The target is a clostridial Glu/Leu/Phe/Val dehydrogenase, or possibly one domain of it: MNAMTEMSNYRHEKVLFVNNEKAGLKAIIAVHNTNLGPAIGGCRLFPYASYDDALFDVLRLSRGMSHKNAVAGLPHGGGKGVIIADPSQKTEAMFEAFAEAVNNLGGDYITAEDVNTTCDDAMVMLRKTKYLCGLPMNSGDPSPFTARGVWQGIRATAKVALGSDDLSGLTIAVQGLGKVGYDLCRLLHESGAKLIVANRSNKAIADKAAAEFGAKVVATEDIMAQECDIFSPNAMGAILNPNTIPNLKCKAVAGGANNQILDDASGLALKARGIFYAPDFVINGGGVINAAAEVDGPYNKDEVLVKVDNIYNTIENILAESKKTGEPEGVIATRYAESLIYG

The starting design is a 91-residue minibinder: HTLSLKFEAAEPDDFLDDLREELEEIVKEGGTIHEAAAAVVDFAIEMGGQLLVERSQTPEAPKKTRYYFLLEQYGNMDVDNPKARIELTER

Predicted complex (target, then binder):
């Protein structure tokens, strides 16, 4: 198991390996950190080629959750679960066994939905564990809170990159019109911004954005090259890469998509172009802020919104420091997260 | 680097004896804590059940790394009464 060196290098607290042949469950749960409180992170299902590949991914993802939860101001560390399976292999016994493994961590890990796990799968897990969050029946739909956080981050980005957080008259290109991207368009439109939009699969939602918000609809392959003040990616990861960065015509990038930058070299290339970047795990924290509020006590939407709106201040501070020092925004955000965890 | 091993089994078990012998050989040959930890993980995956790996949250003296392993062959993990408890320490 070569990935065990990663546990030492990144100071992970616990790893639980599960091979339950009776239930058909092969899984790993990583608890990266509990210094701020119980770890929160989702359960990913994926056909990993080996336990070593799954371990590498779960260690990386659990650490990422520690950073995200810390910068969001949550009293939670980071964790992650992975199930080694093809989505076609899902069974109720599998998720019940995973839920029992969550219990074996004694409250150090609170799980949720992630890649290839659904609300129905979470309901199966709920039969066996109370250590679950982010369910629609409890804290509601997280998408409006994510959209509001991205909107606040865009305002902060405009302040640092453009000199004002007044969005009126700005041109903003929004990639992806899922629940988050569409609600973001509403917020941006209400703020007086001019919108350019693209969506790969649902043409009807793009036409609706054109009708409701006066948005200019472009093809998905054209959205990143649009002349705009701010590009807001809200769909797929790794869209900031050596092939796309040279073609950007925006002054800043600020969107809710996970893992927007392909690698460190791409982050440096983006910075070398003088393009501001709002770090994805900071700006997109509104959903986890909402989900965590159920776990932390009686749910209070007004308290949630105060924390979501604070994304403005966090993004402003990170981008202002980057402007002053020339360091990439992602590096500053990671250092800030680690200061909160270990500090 | 000095690797030390503590190995406690609740009951006699031929497979746990094989693991103990493998870990003792790694210690004898001057192996690393990561090599020994990998052997424990590979054993648990092959045998089935659950393995909890804990890292010391605050290594005390400089150059000290410690892992605790709680092995349960199958069923619910019982952290108070595991099938085996293994401690690896590297200075």
């Amino acid at each position: 198991m070569n990935a065990m060196t990663e546990m030492s290098n990144y100071r992970h607290e616990k790893v639980l390996f599960v091979n339950n042949e009776k239930a058909g469950l092969k899984a790993i749960i990583a608890v990266h950190n509990t210094n701020l409180g119980p770890a929160i992170g989702g359960c990913r299902l994926f056909p990993y080629a080996s336990y070593d590949d799954a371990l590498f991914d779960v260690l990386r993802l659990s650490r990422g959750m520690s950073h995200k939860n810390a910068v969001a101001g949550l009293p939670h560390g980071g964790g992650k679960g992975v199930i080694i399976a093809d989505p076609s292999q899902k069974t109720e016994a599998m998720f019940e066994a995973f839920a029992e493994a969550v219990n074996n961590l004694g409250g150090d890990y609170i799980t949720a939905e992630d890649v290839n796990t659904t609300c129905d799968d979470a309901m199966v897990m709920l039969r066996k564990t109370k250590y679950l969050c982010g369910l629609p029946m409890n804290s509601g739909d997280p998408s409006p809170f994510t959209a509001r956080g991205v909107w606040q981050g865009i305002r902060a980005t405009a302040k640092v990159a453009l000199g004002s957080d007044d969005l009126s008259g700005l041109t903003i290109a929004v990639q992806g019109l899922g629940k988050v991207g569409y609600d973001l368009c509403r917020l941006l439109h209400e703020s007086g911004a001019k919108l350019i939009v693209a969506n790969r699969s649902n043409k009807a939602i793009a036409d609706k954005a054109a009708a409701e918000f006066g948005a200019k609809v472009v093809a998905t392959e054209d959205i990143m090259a649009q002349e705009c003040d701010i590009f807001s990616p809200n769909a797929m990861g790794a869209i900031l890469n050596p092939n796309t960065i040279p073609n950007l015509k925006c002054k800043a990038v600020a969107g809710g998509a996970n893992n927007q930058i392909l690698d460190d070299a791409s982050g440096l290339a983006l910075k070398a172009r003088g393009i501001f970047y709002a770090p994805d795990f900071v700006i997109n924290g509104g959903g986890v802020i909402n989900a965590a509020a159920e776990v932390d006590g009686p749910y209070n939407k007004d308290e949630v919104l105060v924390k979501v709106d604070n994304i403005y201040n966090t993004i402003e501070n990170i981008l202002a420091e980057s402007k002053k020092t020339g360091e990439p925004e992602g590096v500053i955000a990671t250092r800030y997260a680690e200061s909160l965890i270990y500090g | 680097h000095t690797l030390s091993l503590k190995f406690e089994a609740a009951e006699p078990d031929d497979f746990l004896d094989d693991l103990r012998e493998e870990l003792e050989e790694i210690v004898k040959e001057g192996g690393t804590i990561h090599e020994a930890a990998a052997a424990v993980v590979d054993f648990a995956i092959e045998m089935g059940g659950q393995l909890l790996v804990e890292r010391s949250q605050t290594p005390e003296a400089p150059k000290k790394t410690r892992y605790y392993f709680l092995l349960e062959q199958y069923g619910n993990m019982d952290v108070d009464n595991p099938k085996a408890r293994i401690e690896l320490t590297e200075r």

The site centres on the target strand from Glu13 to Asn20. The binder's strand 2 pairs with it through backbone hydrogen bonds, while its helix 2 rests against target Met1, Met4, Thr5, Phe17 and Tyr51. Every structure and binding outcome here is computed, with no measurement behind it. Each trial mutates the incumbent, the best design so far, and is compared with it.

## Trial 1: Arg55

What does R55Y, in strand 2, do?

Prediction: Predicted affinity holds steady, so the starting design remains the incumbent. Tyrosine removes a positive charge near target Arg11 and hydrogen-bonds to target Ser8, but gives up arginine's bonds to the target backbone at Arg11 and His12. These changes may offset each other or matter little.

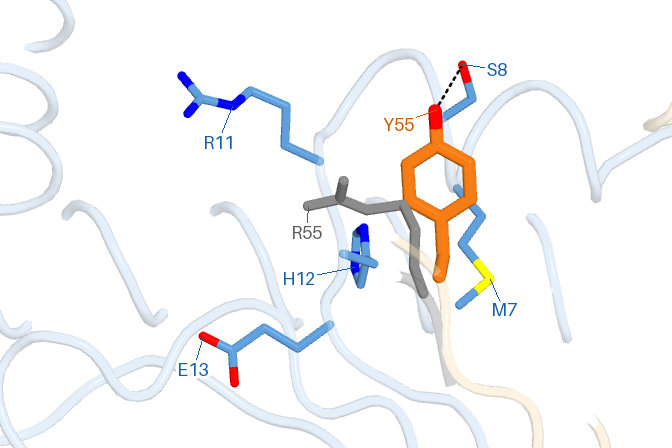
R55Y, with the old side chain gray, the new one orange, and target Met7, Ser8, Arg11, His12 and Glu13 blue. These views use one predicted model apiece and draw its polar contacts as dashes; some don't hold up in repeat predictions, and the text doesn't count them.

## Trial 2: Ile45

How does helix 2 respond to I45H?

Prediction: There is little change in predicted affinity, and Ile45 stays. Like isoleucine, histidine lies against target Tyr51 and bonds through its backbone to target Asn19, so it appears to do the same job.

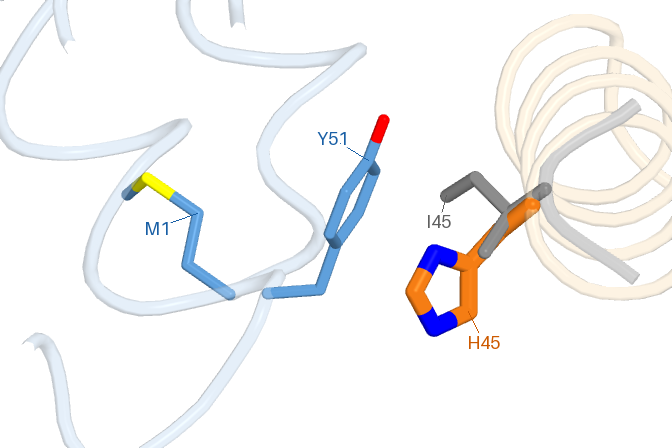
I45H beside target Met1 and Tyr51.

## Trial 3: Gln50

What follows from Q50L in strand 2?

Prediction: Predicted affinity rises, and this variant becomes the incumbent. Leucine keeps glutamine's contact with target Val18 but loses its hydrogen bond to target Asn104. A nonpolar neighbour for the valine is probably worth more than a bond that must compete with water.

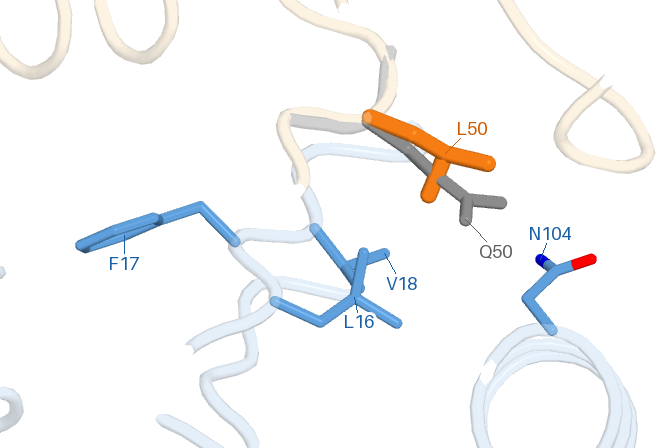
Q50L with target Leu16, Phe17, Val18 and Asn104.

## Trial 4: Asp42, Pro62, Gly75

What happens when D42E in helix 2 joins the loop mutations P62L and G75D?

Prediction: Predicted affinity falls, and none is kept. Leu62 reaches target Arg11, where proline had no lasting contact, while positions 42 and 75 lose their glancing contacts with target Met1 and Asn104. Binder Val41 also leaves target Met1 and Met4, and binder Glu54 loses its salt bridge to target Lys14. No single mutation can be blamed.

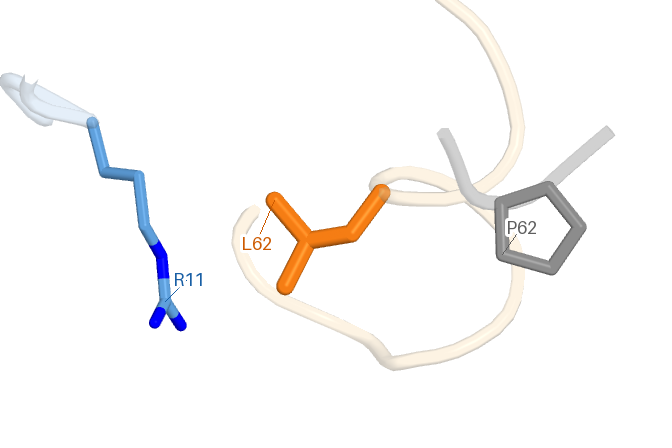
P62L near target Arg11, with the old binder superposed on the new pose.

## Trial 5: Lys64, Leu70, Gly75

How does G75D fare alongside K64M in strand 3 and L70P in a loop?

Prediction: Together they raise predicted affinity, and all three carry forward. Where glycine only brushed target Asn104, Asp75 forms a hydrogen bond, despite the nearby like charge of target Glu100. Positions 64 and 70 have no stable target contact before or after. The new bond may help, but G75D also appears in the previous trial's losing combination, so credit belongs to the set.

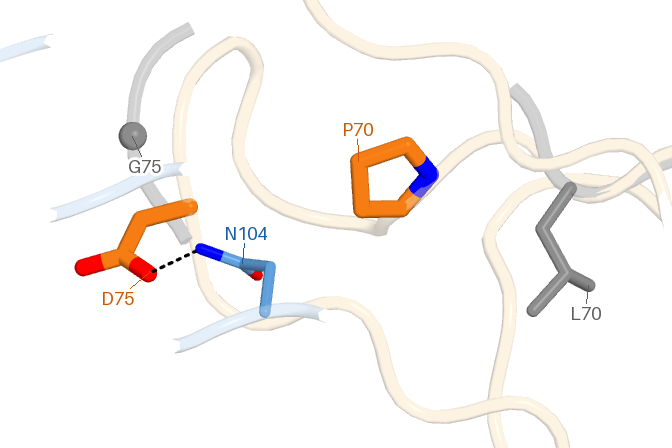
G75D and L70P with target Asn104.

## Trial 6: Val41, Glu54, Tyr67

What comes of combining V41M in helix 2, E54Y in strand 2 and Y67E in strand 3?

Prediction: Predicted affinity falls sharply, and the incumbent stands. Beforehand, Val41 touches target Met1 and Phe17, Glu54 meets target Lys14, and Tyr67 grazes target Met4. The variant cannot be placed reliably on the target, so its contacts offer no explanation.

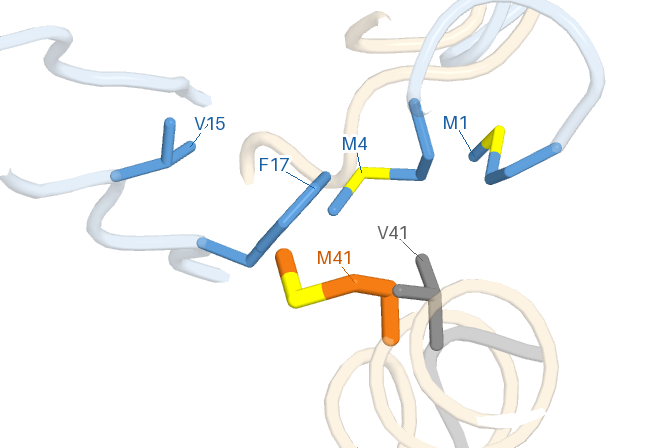
V41M, with the variant overlaid on the earlier pose, among target Met1, Met4, Val15 and Phe17.

## Trial 7: Tyr74

What is the effect of the loop mutation Y74L?

Prediction: A large fall in predicted affinity leaves Tyr74 in place. Tyrosine sits against target Asn20, which leucine hardly reaches. Binder Ala38 and Val41 also lose target Met1, and binder Leu50 loses target Asn104, suggesting that the larger aromatic side chain helps seat the whole binder.

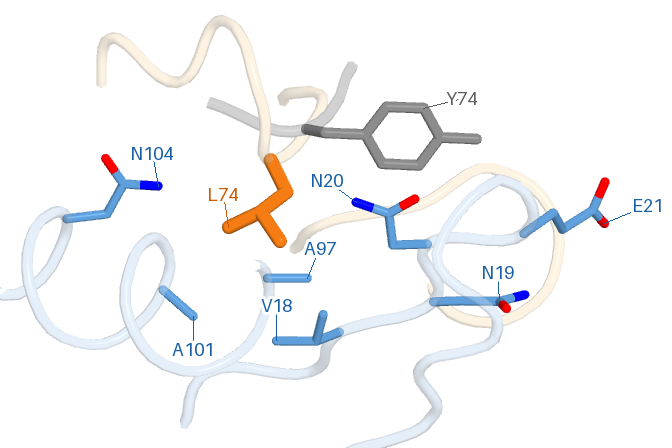
Y74L amid target Val18, Asn20, Ala97, Ala101 and Asn104.

## Trial 8: Ala38, Glu54, Pro70

Where do A38S in helix 2, E54T in strand 2 and P70D in a loop lead?

Prediction: They lower predicted affinity and are dropped. Serine gives up alanine's packing against target Met1, threonine still meets target Lys14 but lacks glutamate's complementary charge, and position 70 stays off the target. Binder Tyr74 and Asp75 also lose their respective packing with target Asn20 and hydrogen bond to target Asn104. Any of these losses could contribute.

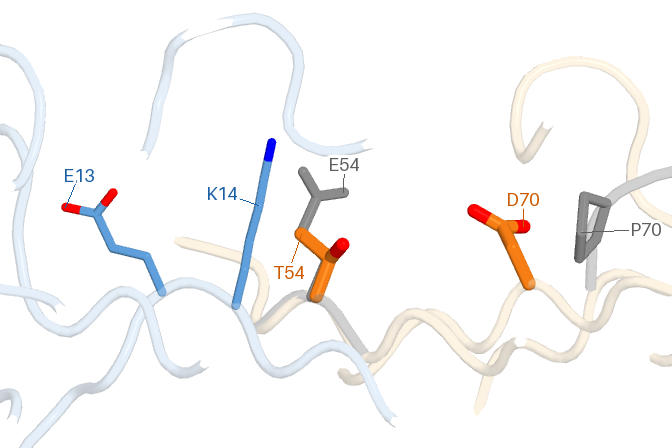
E54T and P70D with target Glu13 and Lys14.

## Trial 9: Arg66

What does R66L do in strand 3?

Prediction: Predicted affinity rises, and Leu66 joins the incumbent. Neither side chain makes lasting contact with the target, so the effect is presumably indirect. Elsewhere, binder His34 gains packing against target Met4 and Ser8 and a hydrogen bond to that serine, though the contacts do not show why.

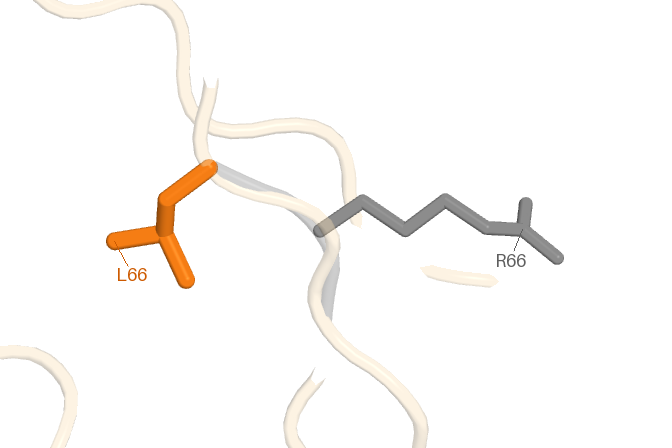
R66L, with no target residue near enough to draw.

## Trial 10: Arg55

What if R55G removes this strand 2 side chain altogether?

Prediction: Predicted affinity is essentially unchanged, and Arg55 stays. Packing against target Met7, Ser8 and Arg11 disappears here, but the backbone bond to target Glu13 survives. Arginine, tyrosine and glycine all keep that bond, suggesting that the backbone matters more than the side chain.

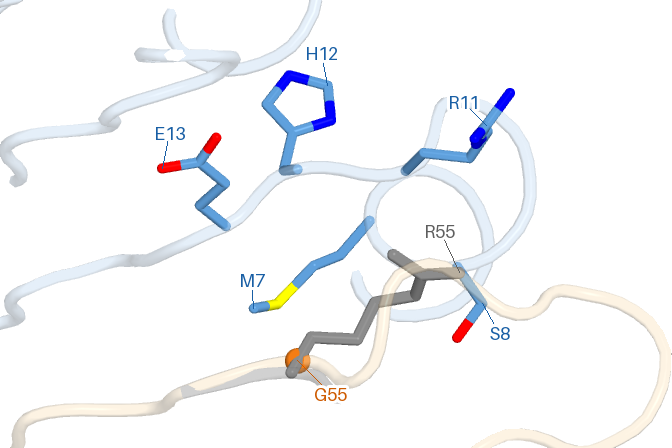
R55G facing target Met7, Ser8, Arg11, His12 and Glu13.

## Trial 11: Gln57

How does the loop mutation Q57E compare?

Prediction: The variant is about level in predicted affinity and is not adopted. Glutamate trades glutamine's contact with target Glu13 for a salt bridge to target Arg11. The cost of stripping water from both charges may cancel their attraction.

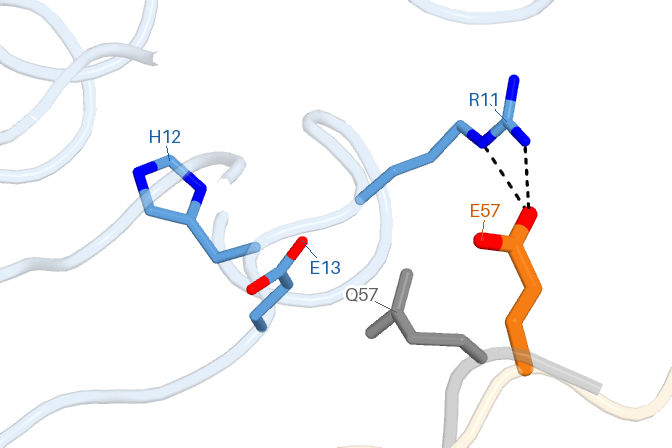
Q57E beside target Arg11, His12 and Glu13.

## Trial 12: His34

What results from H34E in helix 2?

Prediction: Predicted affinity scarcely moves, so His34 remains. Glutamate loses contact with target Thr5 but still meets target Met4 and hydrogen-bonds to target Ser8. Either polar side chain seems to serve.

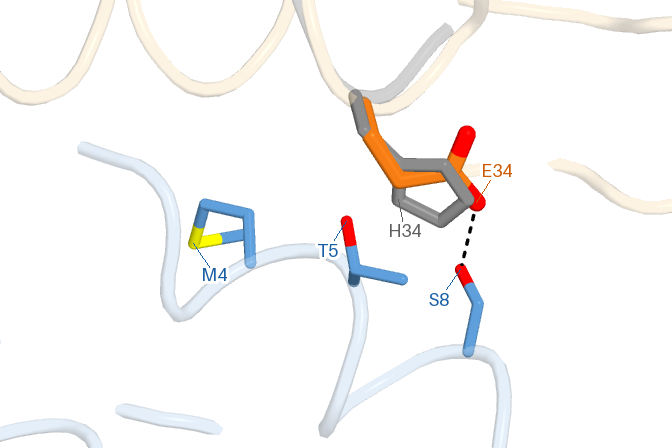
H34E with target Met4, Thr5 and Ser8.

## Trial 13: Gly49

What happens with G49Y, in the loop before strand 2?

Prediction: Predicted affinity falls, and Gly49 is retained. Glycine's backbone bond to target Asn19 is lost, and tyrosine only skims target Phe17, Val18 and Asn19. Glycine probably permits a backbone shape or close approach that tyrosine cannot match.

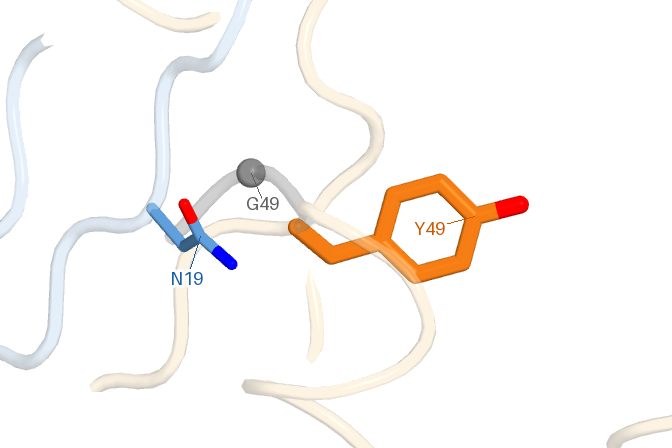
G49Y next to target Asn19.

## Trial 14: Leu51, Met64, Tyr74

What do L51Y in strand 2, M64E in strand 3 and the loop mutation Y74A do together?

Prediction: Predicted affinity falls steeply, and the incumbent is kept. Binder Tyr51 preserves leucine's backbone bond and packing with target Phe17, but Glu64 only grazes target Met4, which Met64 rests against in the incumbent. Ala74 loses tyrosine's packing with target Val18, Asn20 and Ala97, plus its hydrogen bond to the Ala97 backbone. Given Y74L, the missing tyrosine is a likely contributor, though this trial does not isolate it.

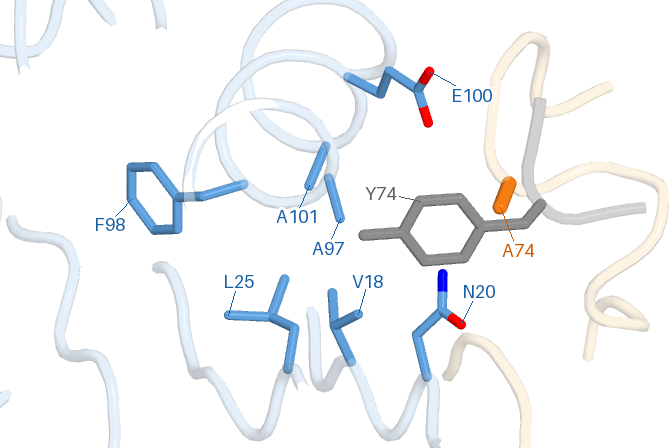
Y74A among target Val18, Asn20, Leu25, Ala97 and Phe98.

## What the target wants

The best design, from trial 9, carries Q50L, K64M, R66L, L70P and G75D, and its predicted affinity is far above that of the start: HTLSLKFEAAEPDDFLDDLREELEEIVKEGGTIHEAAAAVVDFAIEMGGLLLVERSQTPEAPKMTLYYFPLEQYDNMDVDNPKARIELTER

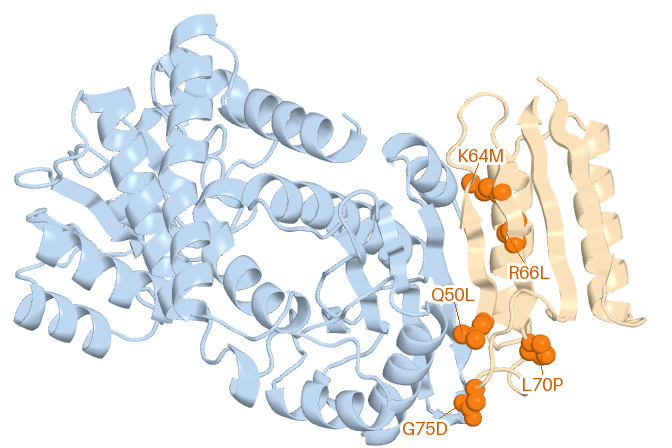
The final complex, with the target pale blue, the binder pale orange and the mutated side chains as orange spheres.

The predictions favor a binder whose backbone at positions 49, 51, 53 and 55 pairs with target Asn19, Phe17, Val15 and Glu13. Single mutations support glycine at 49, nonpolar leucine at 50 against target Val18, and above all tyrosine at 74 beside target Val18, Asn20 and Ala97. Binder Leu66 helps without a steady target contact, and Met64, Pro70 and Asp75 help as a set.

With less certainty, since the evidence comes from combined mutations, the predictions favor keeping small nonpolar side chains at binder positions 38 and 41 against target Met1, and glutamate at 54 opposite target Lys14. Binder positions 34, 45, 55 and 57 tolerate the substitutions tried, and even a new salt bridge at 57 brings no clear predicted gain. The clearest changes to avoid are adding bulk at position 49 and shrinking Tyr74.